Interviewer: The target is a spore cortex-lytic protein from Eubacteriales: MDAFGTILTRVYTSRAQIPVSGATVAFTQRGAEGRHKLLAVRVTDGNGRTAPVQVSTPDDAASESPGTVEPFAVCDIWAESPGYELLVVENVQIFPNTETIQDLELIPLPEQTDALLPEHPVNIPPQSL

The starting binder is: QQRVRRFPGLGPSRMVRLLVKRIESPGELLAEIQKLPPGQRRQYLIAFLEAMLGRDGDPELIEYLAELLAEDIRRQ

The two are predicted to dock like this:
């Protein structure tokens, strides 16, 4: 059963959707017992996009059997860039003969600001509640 | 259907540290790291080595990784 789809990502930050270039994006598939198969690693271009990744999928024509569940592949996408939280989007569906474009919003890490604390160590968490 | 997870933390290579623990073939990840631009490659090679040292060490892979890092440093 060998059809193919493609997937690429658009990596951005903030509500203005500012592209994040130079972000590293890994594409994986889950196997048995929580193990992952690596499909590809890409780096975003100046528009925040990765080059397409070709992914093997079930064939559309194989949908006649009751044992055949769904005509798509599933992957997980991992994205990071300095200054941003690591993002993982799990269970992305990839259909045969289709290009999937997955949007990935990176969230900045919290800023450290000296104005909130004196010149003493700033790694003490504030009390909440 | 999709699940979005975010991991706070510092460091450009956290993805590699997590993937090495989960991936079926660490050699395939290393091959992909070697294709990255030089600045990113070095940081990911360091993260990969650190993760392998904390996993069942494969001496041959560790020696190969040390050679790659040495070559990367010499190219500067």
């Amino acid at each position: 059963m060998d059809a193919f789809g493609t997937i690429l990502t658009r990596v951005y930050t903030s509500r203005a959707q500012i592209p994040v270039s130079g972000a590293t994006v890994a594409f994986t598939q889950r196997g048995a017992e929580g193990r992952h198969k690596l499909l590809a690693v890409r780096v975003t271009d100046g528009n925040g996009r990765t080059a397409p990744v070709q992914v093997s999928t079930p064939d559309d024509a194989a949908s006649e059997s009751p044992g055949t569940v769904e005509p798509f592949a599933v992957c997980d996408i991992w994205a990071e860039s300095p200054g941003y939280e690591l993002l993982v989007v799990e269970n992305v569906q990839i259909f045969p003969n289709t290009e999937t474009i997955q949007d990935l919003e990176l969230i900045p890490l919290p800023e450290q600001t000296d104005a909130l604390l004196p010149e003493h160590p700033v790694n003490i968490p504030p009390q909440s509640l | 259907q999709q699940r979005v997870r975010r991991f706070p933390g510092l460091g450009p290579s956290r993805m590699v540290r997590l993937l090495v623990k989960r991936i079926e073939s660490p050699g395939e990840l290393l091959a992909e790291i070697q294709k990255l631009p030089p600045g990113q490659r070095r940081q990911y090679l360091i993260a990969f080595l650190e993760a392998m040292l904390g996993r069942d060490g494969d001496p041959e892979l560790i020696e190969y990784l040390a050679e790659l890092l040495a070559e990367d440093i010499r190219r500067q």

Designer: Every structure and every effect on binding here is a computational prediction, not a measurement.

Interviewer: What do the binder swaps R3V and R6W do together?

Designer: Predicted binding is about the same, so neither is kept. Both sit on the binder's first strand. Valine gives up a salt bridge to target E90 but retains the backbone hydrogen bond. Tryptophan preserves the arginine's contacts with target L87, E105 and I107, and adds E85.

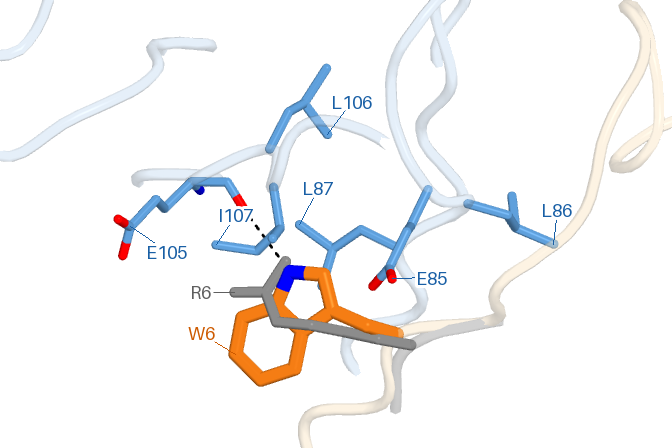
R6W is shown with the old side chain gray, the new one orange, and target residues including E85, L87, E105 and I107 blue. Throughout, dashed lines are the polar contacts of just the one model drawn; only those that persist from model to model count as bonds in the text.

Interviewer: What about F7A?

Designer: It is predicted to be harmless, with no gain to keep. Alanine loses the ring's contact with target V88, but still touches target L86 and pairs with its backbone, which may be what matters here.

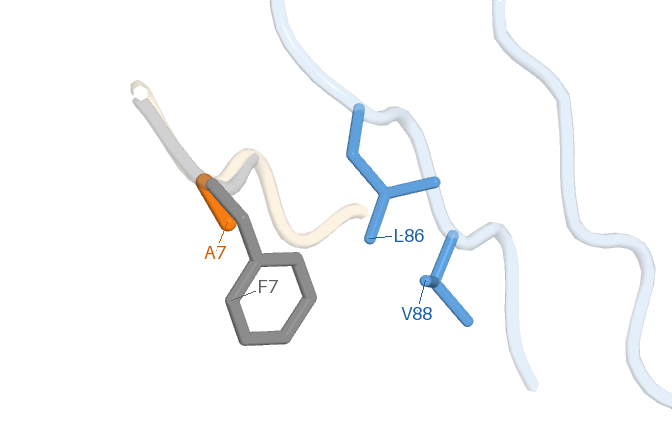
F7A is shown beside target L86 and V88.

Interviewer: And R3A with F7L?

Designer: The modelled interface holds level, and the starting design stays. The salt bridge to target E90 and the contact with target V88 both go, yet both positions keep their backbone hydrogen bonds. Strand pairing seems to need neither original side chain.

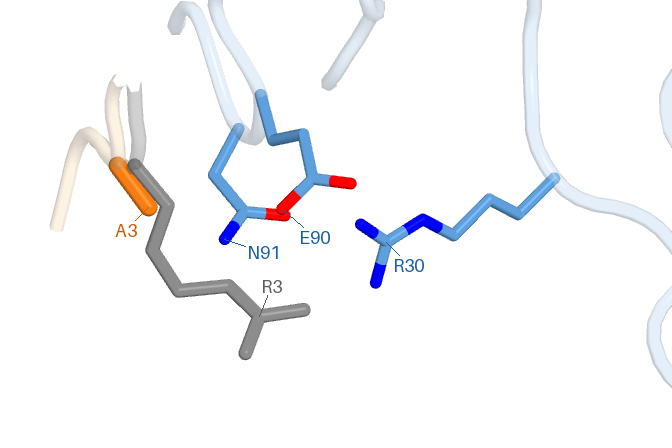
R3A appears with target R30, E90 and N91.

Interviewer: How does R5W fare?

Designer: It is expected to make no real difference and is set aside. The salt bridge to target E90 becomes a hydrogen bond, and the large ring reaches target P121 and N123, apparently without net benefit.

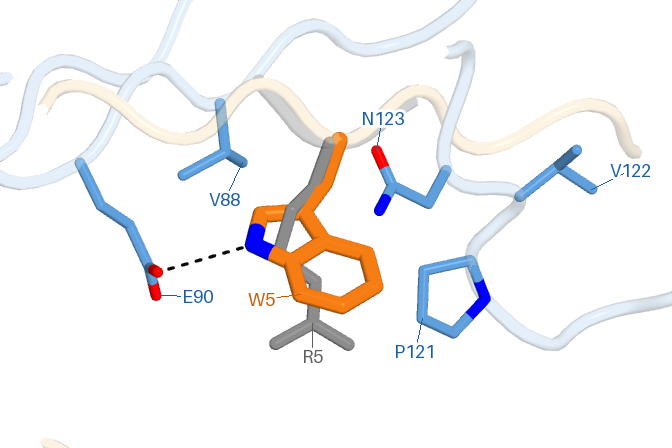
R5W is shown among target V88, E90, P121 and N123.

Interviewer: What happens with Q40N and Y44R, in the binder's third helix?

Designer: This variant is predicted to bind worse and is dropped. Glutamine hydrogen-bonds to the backbone of target G22 and touches V43, while tyrosine hydrogen-bonds to target T24 and E80. Neither replacement holds a steady contact, and the binder shifts. The lost bonds are a plausible cause, but I can't separate the swaps.

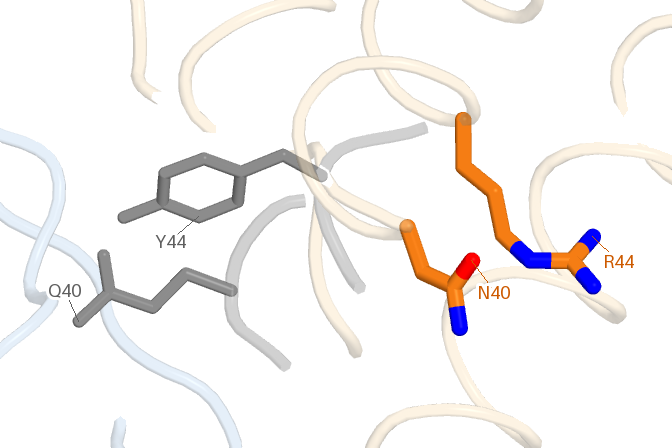
Y44R and Q40N are shown with the old binder laid onto the new pose.

Interviewer: What does R5I do?

Designer: Predicted binding stays level, so arginine remains. Isoleucine rests against target E90 instead of forming a salt bridge, and the backbone bond to target V88 survives.

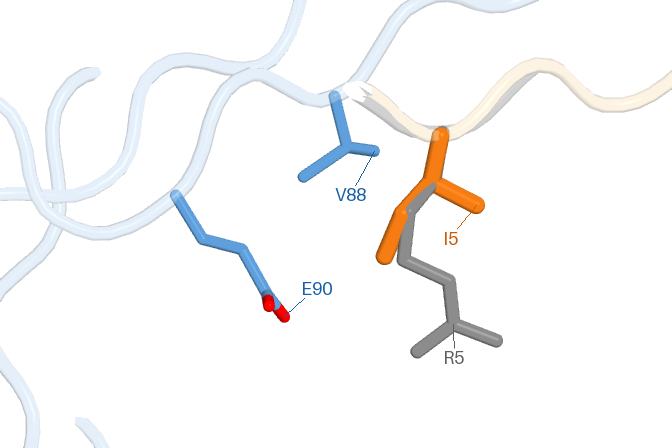
R5I appears beside target V88 and E90.

Interviewer: And the charge reversal E24R?

Designer: It is predicted to be harmless but isn't adopted. This binder loop residue stops nestling against target H36, though it keeps their backbone hydrogen bond and still touches target R35. Its charge seems to matter little.

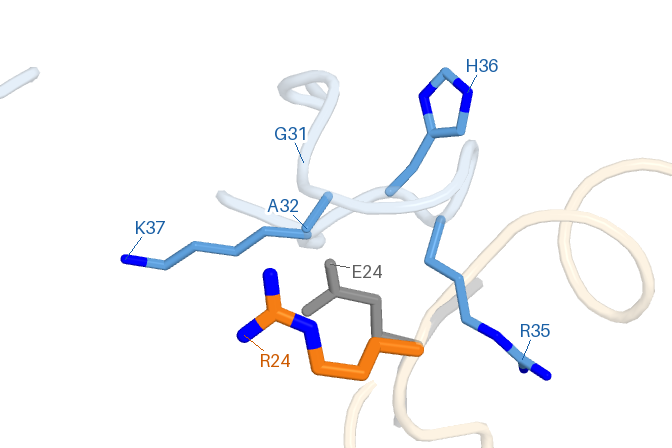
E24R is shown near target R35, H36 and K37.

Interviewer: How about R3H with R6L?

Designer: The modelled interface is no better or worse, so both are left out. Histidine trades the salt bridge with target E90 for a hydrogen bond to N91. Leucine still lies against target L87 and I107, but cannot supply arginine's hydrogen bond to the target E105 backbone.

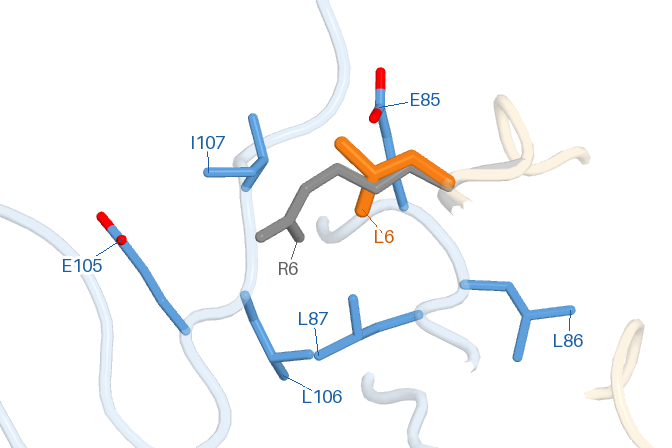
R6L appears with target L87, E105 and I107.

Interviewer: What does S13A do in the binder's first helix?

Designer: It is predicted to bind better and becomes the best design so far. Serine only grazes target E80 and alanine has no steady contact, so direct contacts don't explain it. Alanine favors helices and may adjust how this one sits. Binder P12, I23 and P37 gain contacts with target E80, H36 and V43 respectively, while binder R14 and M15 lose backbone bonds to target E80.

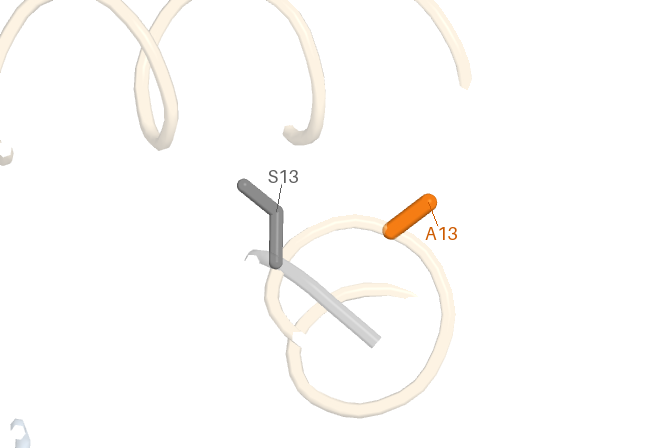
S13A is shown with the old binder superimposed on the new pose.

Interviewer: With S13A carried forward, what do G9S and I23V do?

Designer: Together they are expected to be neutral, and aren't kept. Both lie in binder loops. Serine brushes target Y84 and L86 as well as L109, while the shorter valine hardly reaches target H36, which isoleucine leans on.

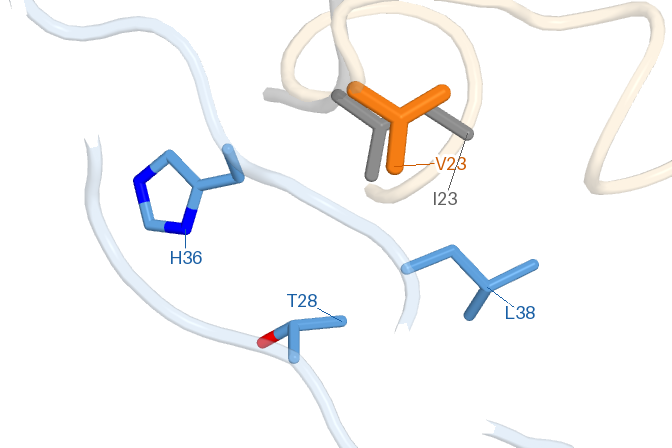
I23V appears beside target T28, H36 and L38.

Interviewer: And R5E with G11R?

Designer: The modelled interface deteriorates, so the pair is dropped. Glutamate replaces a salt bridge to target E90 with a like charge. The new arginine finds no steady partner where glycine skims target E80. Repulsion or lost loop flexibility could contribute, but this variant can't distinguish them.

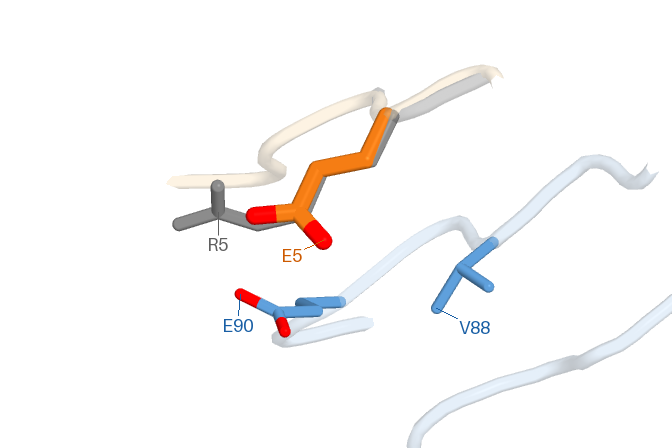
R5E is shown with target V88 and E90.

Interviewer: What about I23V alone?

Designer: It is predicted to be harmful, so isoleucine stays. The contact with target H36 fades, and binder P12 and P37 lose their hold on target E80 and V43. Isoleucine's extra carbon may help seat the binder, though the neutral result alongside G9S suggests this depends on context.

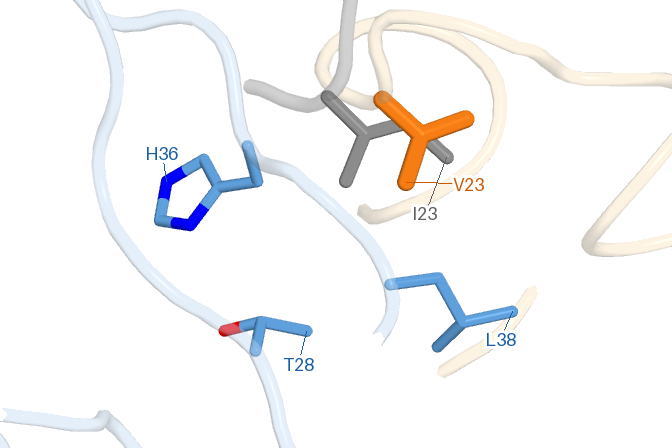
I23V is shown near target T28, H36 and L38.

Interviewer: How do P12A and K21N fare?

Designer: Predicted binding is essentially unchanged, and neither first-helix swap is retained. Alanine loosens proline's contact with target E80, which therefore seems dispensable. Binder position 21 has no steady contact either way.

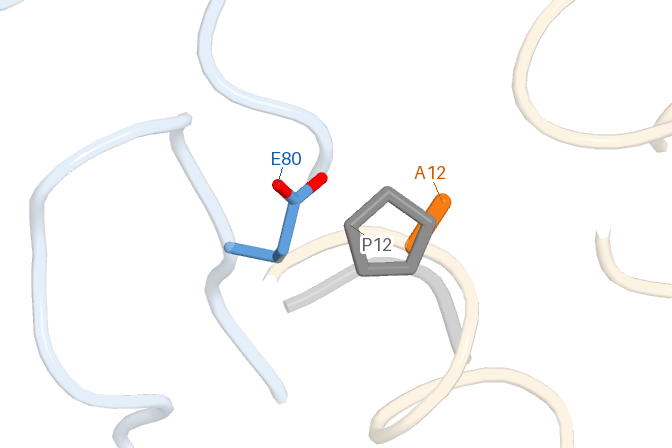
P12A appears beside target E80.

Interviewer: And R3Y?

Designer: It is expected neither to help nor to hurt, so it is set aside. Tyrosine lies against target N91 and forfeits the salt bridge to E90, while the backbone pairing again persists.

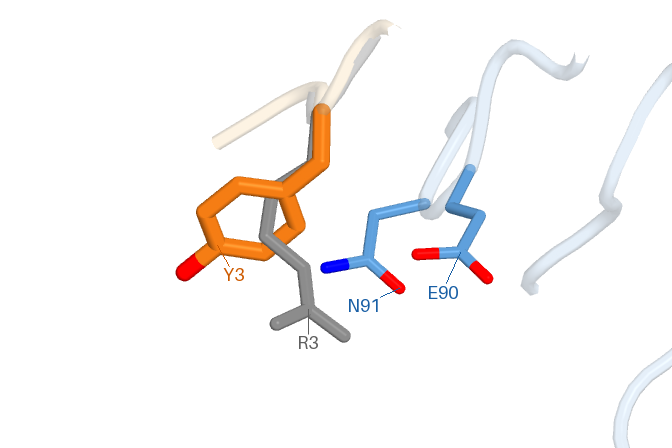
R3Y is shown with target E90 and N91.

Interviewer: What happens with M15T and I23V together?

Designer: The variant is predicted to bind far worse and is discarded. From the first helix, methionine spreads across target T24, A26, W78, E80 and L86. Short, polar threonine keeps only target W78 and hydrogen bonds to E80. Valine again loosens the contact with target H36. Since I23V alone costs less, losing methionine's nonpolar reach probably adds to the damage.

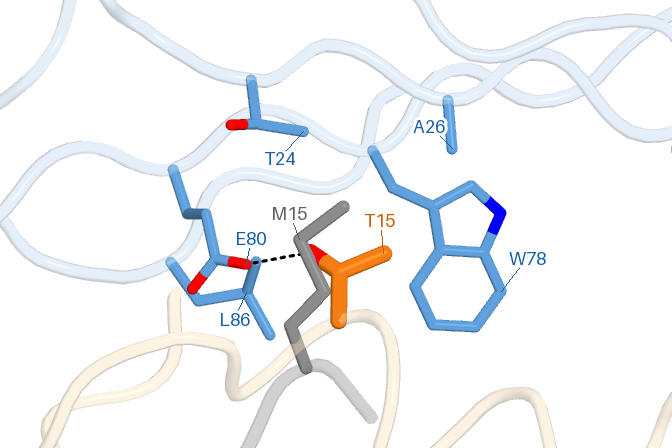
M15T appears among target T24, A26, W78, E80 and L86.

Interviewer: What about Q2L, near the binder's N-terminus?

Designer: It is expected to hurt, so glutamine stays. Leucine still touches target V89 and V92 but cannot hydrogen-bond to Q102, suggesting that the polar tip matters. Contacts also change farther away, so that may not be the whole reason.

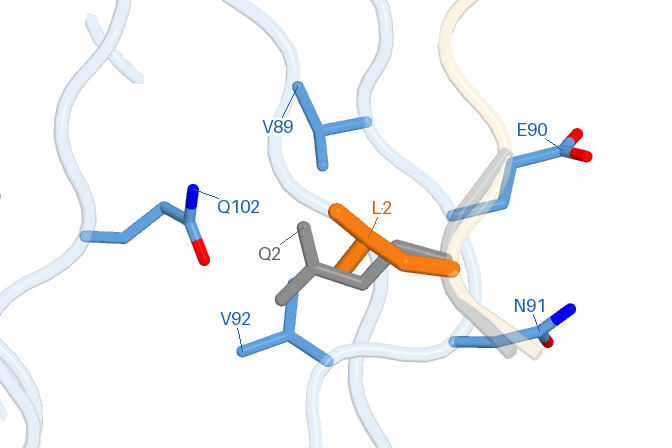
Q2L is shown near target V89, V92 and Q102.

Interviewer: And R3L with L36R?

Designer: The modelled interface deteriorates sharply, and both are dropped. Binder L3 loses the salt bridge to target E90 but keeps the backbone bond. In a binder loop, L36 only skirts target V41 and V43, whereas R36 presses against V43. Binder E32 and P37 lose contact with target L38 and V43 respectively. Given how tolerant position 3 is, I suspect the charge on this nonpolar patch, though no variant isolates it.

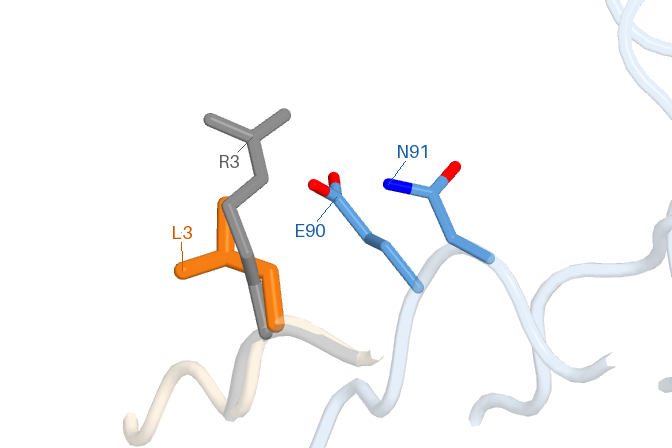
R3L appears beside target E90 and N91.

Interviewer: What do G9S and Q43R do?

Designer: The modelled interface improves, making this the best design so far. Binder Q43, in the third helix, has no steady contact, but the longer, positive arginine forms a salt bridge with target E80 and rests on P82. Serine again brushes target Y84, L86 and L109. Binder E28 and Q40 also gain hydrogen bonds, to the target L38 backbone and T24 respectively. The salt bridge is a plausible explanation, but the result belongs to the pair.

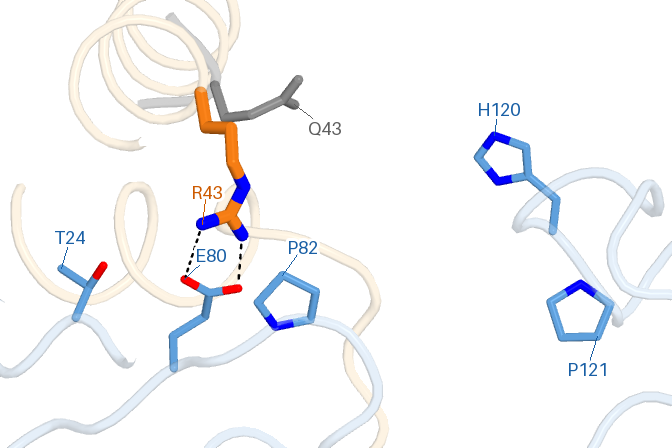
Q43R is shown with target T24, E80, P82, H120 and P121.

Interviewer: On that background, what does R5E do?

Designer: It is predicted to be harmless, though not worth keeping. Binder R5 has no salt bridge to lose here, and glutamate keeps the backbone bond to target V88 despite the like charge of nearby E90. That casts suspicion on G11R in the earlier pair, although the backgrounds differ.

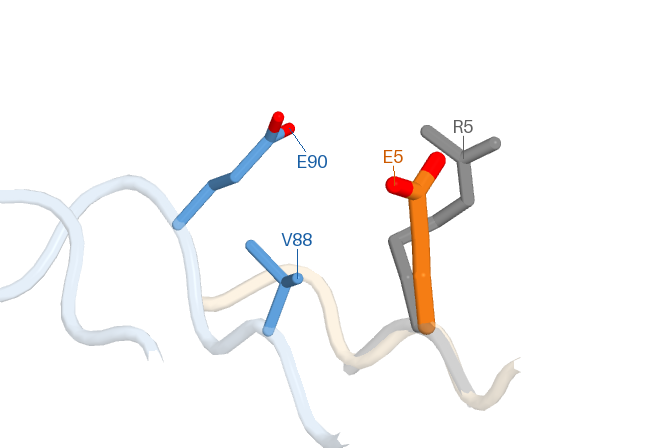
R5E appears next to target V88 and E90.

Interviewer: Which design is best overall?

Designer: The one carrying G9S, S13A and Q43R, which has a confidently modelled interface and is predicted to bind far better than the start: QQRVRRFPSLGPARMVRLLVKRIESPGELLAEIQKLPPGQRRRYLIAFLEAMLGRDGDPELIEYLAELLAEDIRRQ

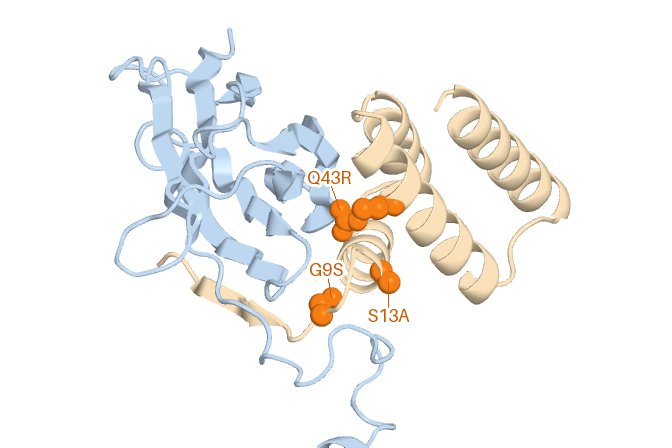
The whole final complex shows the target pale blue and the binder pale orange, with the side chains changed by G9S, S13A and Q43R as orange spheres.

Interviewer: So what does this target want from a binder?

Designer: The predictions favor a strand that pairs with the backbone of target L86, V88 and E90, with considerable side-chain freedom at binder positions 3, 5, 6 and 7. They are choosier elsewhere on the binder: glutamine at 2 to reach target Q102, a long nonpolar methionine at 15 against target A26, W78 and L86, and isoleucine at 23 near target H36 and L38. They also favor alanine at 13, the hydrogen-bonding pair Q40 and Y44, and, together with serine at 9, arginine at 43 facing target E80.

They argue against removing the polar tip at binder position 2, shortening 15 and 23, or making Q40N and Y44R together. Less certainly, since each comes with another swap, they disfavor arginine at binder position 11, or at 36 beside the target's nonpolar V41 and V43.